Student: The target is a Thermoplasmatales protein containing an iron-dependent repressor metal-binding and dimerisation domain. The site is a largely helical, acid-rich surface with adjoining loops, and the binder is a nanobody.

Target sequence: MNNLKLLTKKERDCLITIGDHEVDEFPLRLIDLSDMLNVRPPTTLNLIKRLEGKKLVLHVKGMIHLTNKGKSFYHEIEENHRIIETLMVTYGMNIDRACLISEQIDYLVDHDSIDTMFLKLGKPGKCPHGRTIEQIHD

Starting binder: QVQLQESGGGLVQAGGSLRLSCAASGTTSSIQIMGWYRQAPGKERELVAGITSGGSARYADSVKSRFTISRDNAKNTVYLQMNSLKPEDTAVYYCAALVSSDGPQRYWGQGTQVTVSS

Folding the sequences together gives this model.
Amino acid sequence: MNNLKLLTKKERDCLITIGDHEVDEFPLRLIDLSDMLNVRPPTTLNLIKRLEGKKLVLHVKGMIHLTNKGKSFYHEIEENHRIIETLMVTYGMNIDRACLISEQIDYLVDHDSIDTMFLKLGKPGKCPHGRTIEQIHD
Amino acid sequence: QVQLQESGGGLVQAGGSLRLSCAASGTTSSIQIMGWYRQAPGKERELVAGITSGGSARYADSVKSRFTISRDNAKNTVYLQMNSLKPEDTAVYYCAALVSSDGPQRYWGQGTQVTVSS
């Protein structure tokens, strides 16, 4: 289990953005990441240095990559996001609003609370966007 | 939902050129990267080239300096200029669009055959 609460919101967003593109074999340069996060390069560099200090990313040869620990954080946040979003939509929230709210808290909800939500939802296989939910703590 | 339509494939002699096009339609505002993958018979699909909405491009080493990717954001269209083609470039080329909503989701075109004869 990962201590996701070590992340700030901006660090969570940065980590997710890096991971989305690394899984797709398109690693990002600093300028690409800055553009995608809609922040200036010095801000992005500070985020990268903080994530490097937490051993979640590497900045090598101008490219930014997840470490193995970073990949573990990325996958856990994504699964949490999908479970939280599914819960909100199940109880009547609009899908776009549920996604937006889940982004704010998916790194903050502890593993046991996520497991409880997943079980009470009936162990859903997919989120409202059709993405697979794989509970990595089984 | 995103739909992708490729065009421009065909048969060409070694040393020749082709230009592939891929037009995206549907919910295109969330597309962050468009690109080209290829799959030769008996091989795994591989990234050929990708381009961000900001214009940053990446290339597989095997196609560097020979292929150029470009993007017209107004038309949601990506182009792949393929020069100095070699028989080993023979493959089905697939357009792809990456959308980041609830994690990465990739949409694919139907593919277009590129055949390079000696």
């Amino acid at each position: 289990m990962n201590n996701l609460k070590l992340l700030t919101k901006k660090e969570r967003d940065c980590l997710i953005t890096i991971g989305d593109h690394e899984v797709d074999e398109f690693p990002l340069r600093l300028i690409d990441l800055s553009d995608m996060l809609n922040v200036r390069p010095p801000t992005t560099l500070n985020l990268i240095k903080r994530l490097e200090g937490k051993k979640l990313v590497l900045h090598v040869k101008g490219m930014i990559h997840l470490t193995n620990k970073g990949k573990s954080f990325y996958h856990e946040i994504e699964e949490n996001h999908r479970i939280i979003e599914t819960l909100m939509v199940t109880y009547g929230m609009n899908i776009d609003r549920a996604c937006l709210i889940s982004e704010q808290i998916d790194y903050l909800v502890d593993h046991d609370s996520i497991d409880t939500m997943f079980l009470k939802l009936g162990k859903p296989g997919k989120c409202p966007h059709g993405r697979t939910i794989e509970q990595i703590h089984d | 939902q995103v739909q992708l339509q490729e065009s421009g494939g065909g048969l060409v002699q070694a040393g020749g050129s082709l230009r592939l096009s891929c037009a995206a339609s549907g919910t295109t505002s969330s597309i962050q990267i468009m690109g080209w993958y290829r799959q030769a018979p008996g091989k795994e699909r591989e990234l050929v080239a990708g381009i961000t909405s900001g214009g940053s491009a990446r290339y597989a080493d095997s196609v560097k300096s020979r292929f150029t990717i470009s993007r017209d954001n107004a038309k949601n269209t990506v182009y792949l200029q393929m020069n100095s083609l070699k028989p080993e470039d023979t493959a089905v080329y697939y357009c792809a669009a990456l959308v980041s909503s609830d994690g990465p989701q990739r949409y694919w075109g139907q593919g277009t055959q590129v055949t390079v004869s000696s």

Tutor: Every structure and binding effect we discuss is computed, not measured. All edits are to the binder, numbered sequentially rather than by an antibody scheme. Each step starts from the parent, the best design so far.

Student: In CDR3, the backbone of Gly103 hydrogen-bonds to target Glu78 and Arg131. Could Gly103Pro boost binding?

Tutor: No, it is predicted to reduce binding, so the parent stays. No reliable pose emerges. Proline lacks a backbone NH and restricts bending, which may disrupt those bonds.

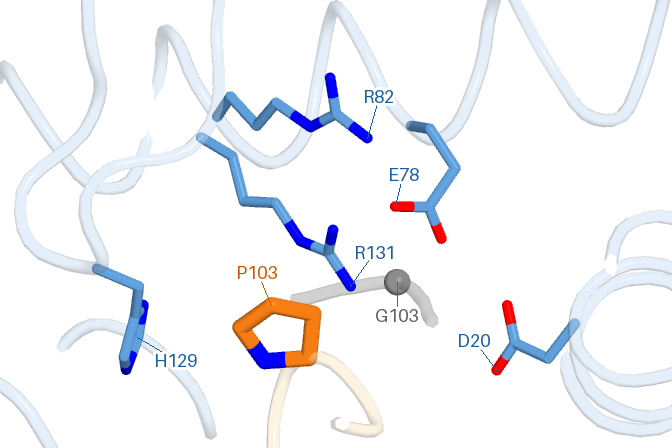
Gly103Pro near target Glu78 and Arg131, with the old side chain gray, the new one orange and target residues blue. Throughout, dashed lines are the polar contacts of just the one model drawn; the text follows the consensus of the predictions, so the two can differ.

Student: Arg58 in CDR2 lies against target Phe26 and the like-charged Arg29, and forms a salt bridge with target Asp32. How would you categorise Arg58Leu?

Tutor: Strongly affinity-reducing in the prediction, so it is dropped. The binder's placement becomes uncertain, plausibly because leucine cannot pair with an acid.

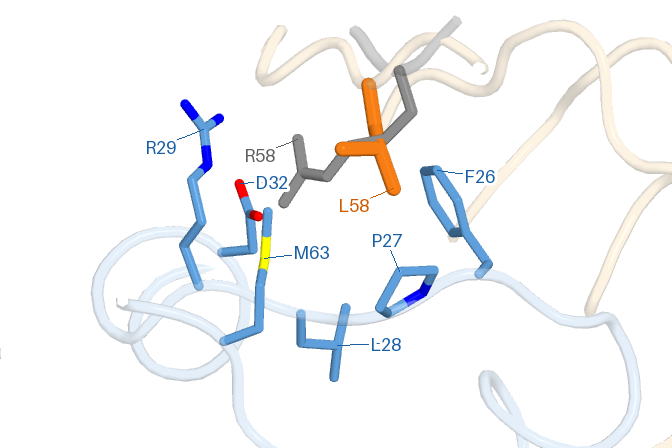
Arg58Leu beside target Phe26, Arg29 and Asp32.

Student: Asp102 in CDR3 hydrogen-bonds to target His81, His129 and, through backbone, Arg131, with target Glu85 nearby. What would you expect from Asp102Glu?

Tutor: Expect stronger binding, probably; this becomes the parent. Glu102 keeps both histidine bonds, adds packing against target His81, and has a backbone bond to target Arg82 instead of Arg131. Its longer reach may fit the histidines better, although the like charge remains close and binder Leu98 loses contact with target Asp24.

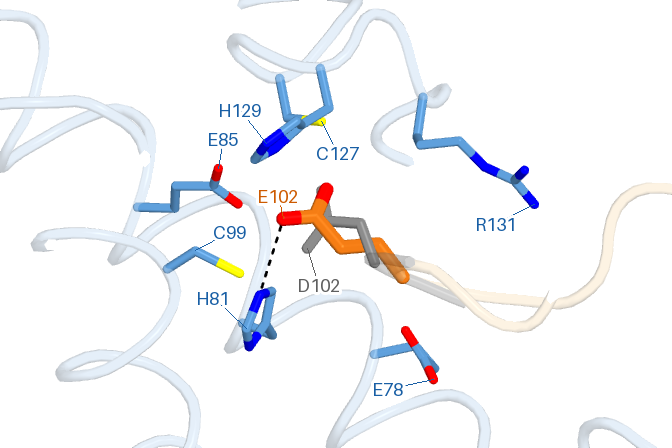
Asp102Glu among target His81, Glu85, His129 and Arg131.

Student: Arg106 in CDR3 bonds to the backbone of target Val23 and forms salt bridges with target Asp24 and Glu25. Is Arg106Ile deleterious?

Tutor: Yes, severely so by prediction, and Arg106 stays. The variant has no dependable pose. Isoleucine offers this acidic loop neither charge nor side-chain hydrogen bonds, which probably explains the loss.

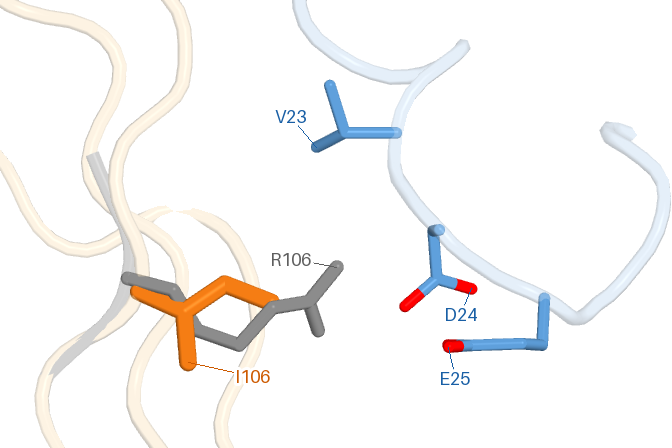
Arg106Ile laid onto the parent's pose, beside target Val23, Asp24 and Glu25.

Student: Binder Arg58 now touches target Phe26 and Arg29, bonds to the target's Pro27 backbone and pairs with its Asp32. Following Arg58Asn, how does the binder compare with the parent?

Tutor: It is predicted to bind worse and is set aside. Asn58 retains only the Phe26 contact, while binder Tyr37 and Arg106 lose their bonds to target Glu25. Taken with leucine, this suggests that arginine's length and charge matter here.

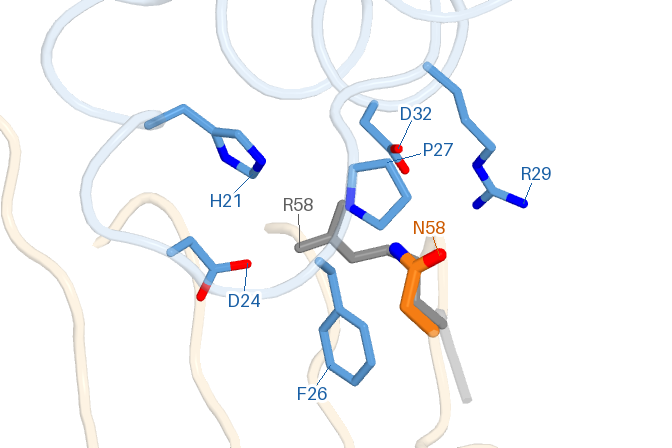
Arg58Asn with target Phe26, Pro27, Arg29 and Asp32.

Student: Tyr59 in CDR2 only grazes target Phe26. Is the Tyr59Phe variant a stronger binder?

Tutor: No, it is modelled as weaker, so tyrosine remains. Phe59 makes no persistent contact with the target, and the contacts do not explain why removing the hydroxyl hurts.

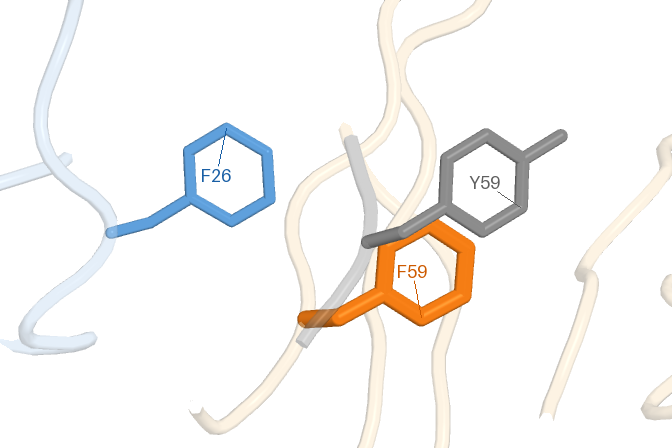
Tyr59Phe near target Phe26.

Student: Ser100 in CDR3 sits against target Asp20 and hydrogen-bonds to it. Could Ser100Pro raise affinity?

Tutor: No, the computed affinity falls sharply, and the parent stands. No clear binding arrangement appears. Proline removes the hydrogen-bond donors available to that acid and may also distort the loop.

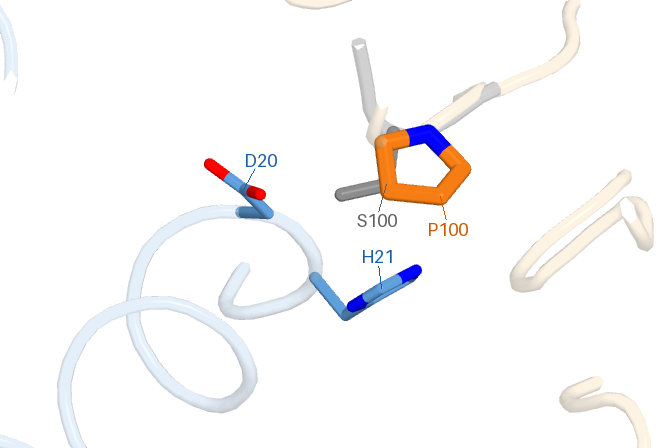
Ser100Pro beside target Asp20 and His21.

Student: Ser56 in CDR2 hydrogen-bonds to target Arg29 and Asp32, with a backbone bond to target Asp35. Is Ser56Glu affinity-enhancing, affinity-reducing or neutral?

Tutor: Affinity-reducing, by a large computed margin, so it is discarded. The pose is unresolved. Glutamate may be too long for serine's bonding network, and it would bring negative charge near the target's aspartates.

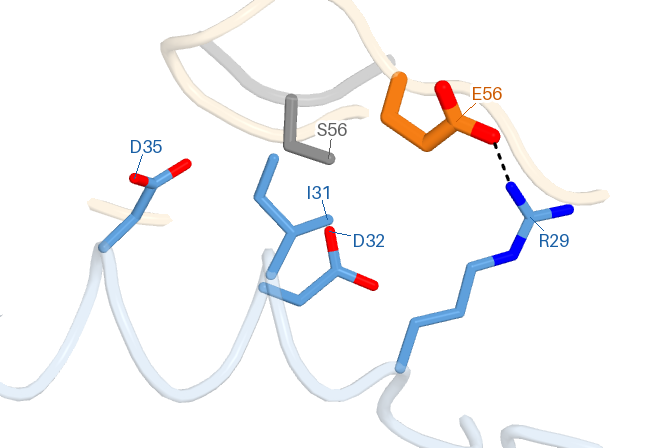
Ser56Glu among target Arg29, Asp32 and Asp35.

Student: Ser30 in CDR1 has no lasting contact with the target. What should I expect if Ser30Arg is applied?

Tutor: Stronger binding is expected, and the edit joins Asp102Glu in the parent. Arg30 forms a salt bridge with target Glu103. The long, positive side chain seems to reach an acid that serine leaves unused.

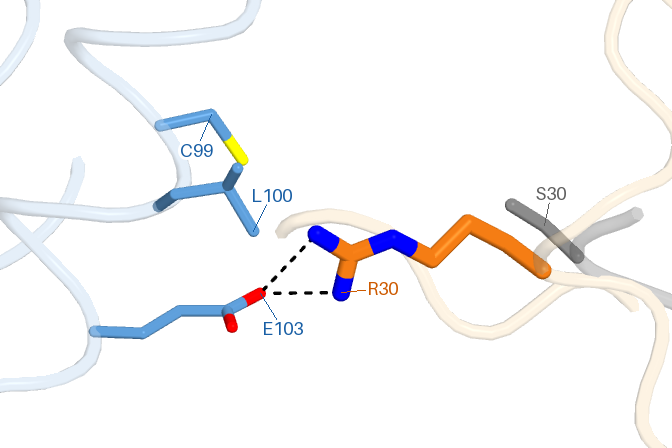
Ser30Arg near target Cys99, Leu100 and Glu103.

Student: Leu98 in CDR3 rests against target Val23. Is Leu98Tyr deleterious to binding?

Tutor: Yes, the predicted loss is large, so leucine stays. Tyr98 hydrogen-bonds to target Asp20 and touches both it and target His21. Binder Ile33 and Ser101 also gain contacts. However, binder Leu47, Thr52 and Arg58 lose contacts with target Glu25, Asp32 and His21, respectively. The bulky ring may shift the binder at the expense of the wider interface.

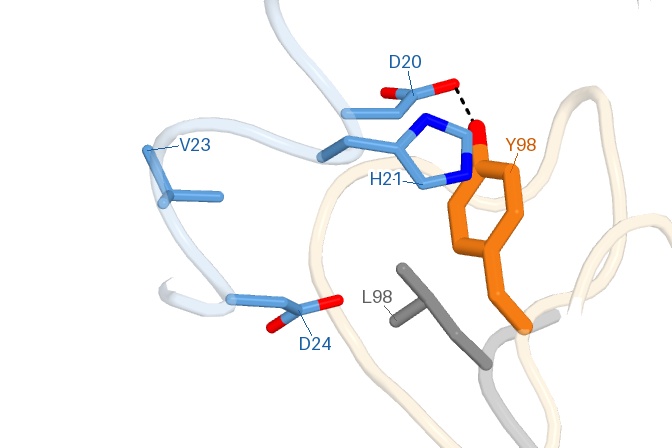
Leu98Tyr with target Asp20, His21 and Val23.

Student: Binder Ser56 still bonds to target Arg29, Asp32 and Asp35. After Ser56Arg, how does binding compare with the parent's?

Tutor: It is predicted to be far worse, and serine is retained. There is no trustworthy pose to inspect. Since long side chains of either charge fail, the likely requirement is serine's small size and hydroxyl.

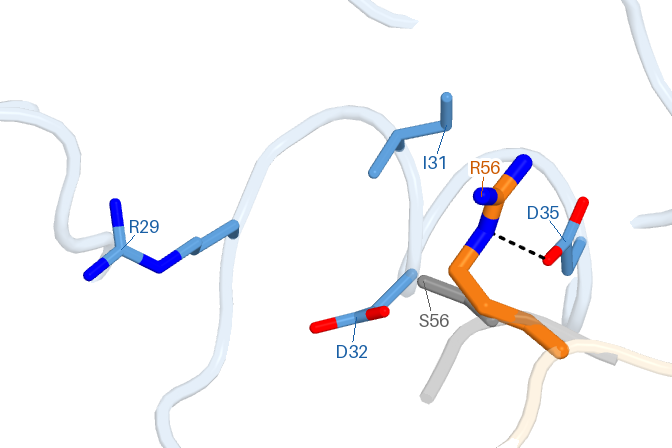
Ser56Arg among target Arg29, Asp32 and Asp35.

Student: Pro104 in CDR3 nestles against target Asp20 and Val23, with a backbone bond to target Arg131. Does Pro104Thr make a stronger binder?

Tutor: No, a much weaker one is expected, so proline stays. The variant cannot be placed with confidence. Proline's ring probably both fits this surface and holds the loop in shape.

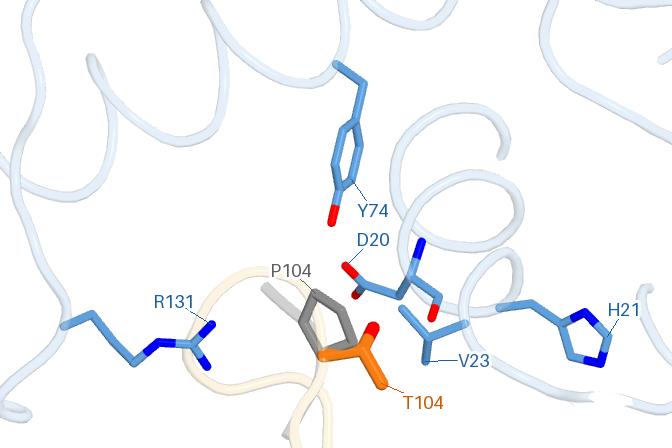
Pro104Thr laid onto the parent's pose, near target Asp20, Val23 and Arg131.

Student: Binder Leu98 still touches target Val23. Could Leu98Phe boost binding?

Tutor: No, it is predicted to weaken binding greatly, leaving the parent unchanged. Phe98 meets target Asp20, His21 and Asp24, and binder Ile33 gains contacts. Yet binder Leu47 and Arg58 lose the same contacts as with tyrosine, and binder Ser56 loses its backbone bond to target Asp35. Both rings fare poorly, which points to bulk rather than the hydroxyl.

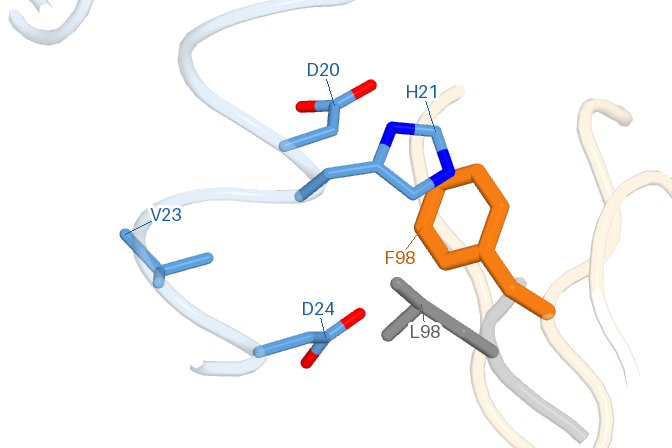
Leu98Phe with target Asp20, His21, Val23 and Asp24.

Student: Thr52 in CDR2 contacts target Asp32 and Met36 and hydrogen-bonds to target Asp35. How would you categorise Thr52Val?

Tutor: Affinity-enhancing, with a large predicted gain, so this step gives a new parent. Val52 keeps the packing but gives up the hydrogen bond. Binder Ser56 now also presses against target Asp32 and Asp35, while binder Ile33 trades target Met36 for Asp24. Replacing a hydroxyl with a methyl preserves the branched shape, and may suit the greasy methionine while letting CDR2 settle closer.

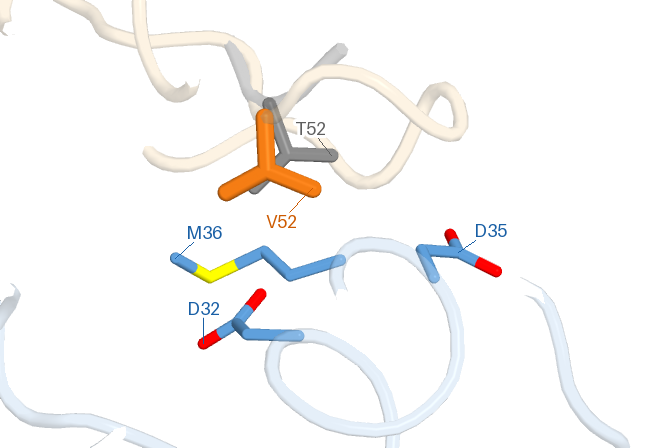
Thr52Val beside target Asp32, Asp35 and Met36.

Student: Binder Arg106 now bonds to the backbone of target Val23 and pairs with target Glu25. What would you expect from Arg106His?

Tutor: Expect much weaker binding; the edit is not kept. His106 touches and hydrogen-bonds to target Asp24, but the salt bridge goes, and the binder's framework residues Tyr37 and Leu47 also lose hold of Glu25. Like isoleucine, the shorter, mostly neutral histidine apparently cannot replace arginine's reach and charge.

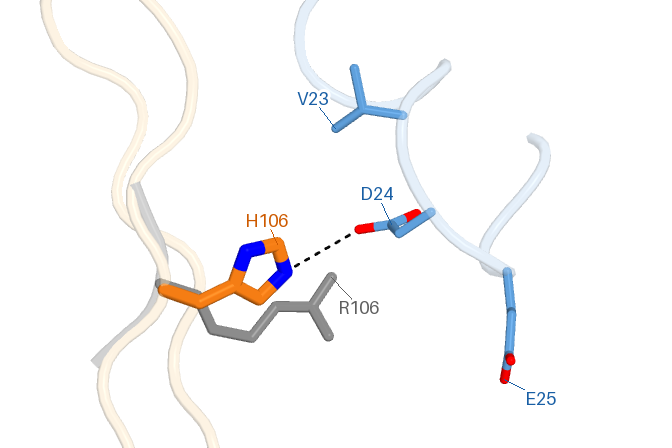
Arg106His beside target Val23, Asp24 and Glu25.

Student: Which design is best overall?

Tutor: Ser30Arg + Thr52Val + Asp102Glu. It is predicted to bind far better than the start, with a confidently modelled interface.

Final binder: QVQLQESGGGLVQAGGSLRLSCAASGTTSRIQIMGWYRQAPGKERELVAGIVSGGSARYADSVKSRFTISRDNAKNTVYLQMNSLKPEDTAVYYCAALVSSEGPQRYWGQGTQVTVSS

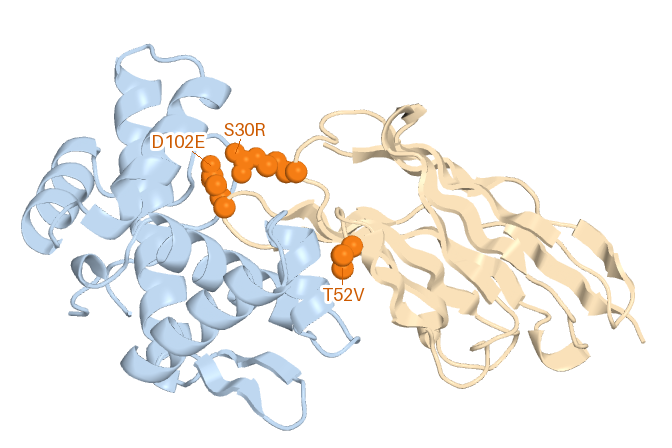
The whole final complex, with the target pale blue, the binder pale orange and the side chains of Ser30Arg + Thr52Val + Asp102Glu as orange spheres.

Student: What does this target want from a binder?

Tutor: The predictions favor arginines that reach its acids: binder Arg30 for target Glu103, binder Arg58 for target Asp24 and Asp32, and binder Arg106 for target Glu25. Acid has a place too, with binder Glu102 engaging target His81 and His129.

In CDR2, they favor a compact, nonpolar Val52 against target Met36 and a small, hydrogen-bonding Ser56. Binder Tyr59 is also preferred over phenylalanine, for unclear reasons. In CDR3, they favor a modestly sized Leu98, the hydroxyl of Ser100, and Gly103 followed by Pro104, which probably shape the turn.

They argue against replacing binder Arg58, Arg106 or Pro104, and against long charged side chains at binder position 56, aromatic rings at 98, or proline at 100 or 103. New contacts appear to help most when the surrounding network survives.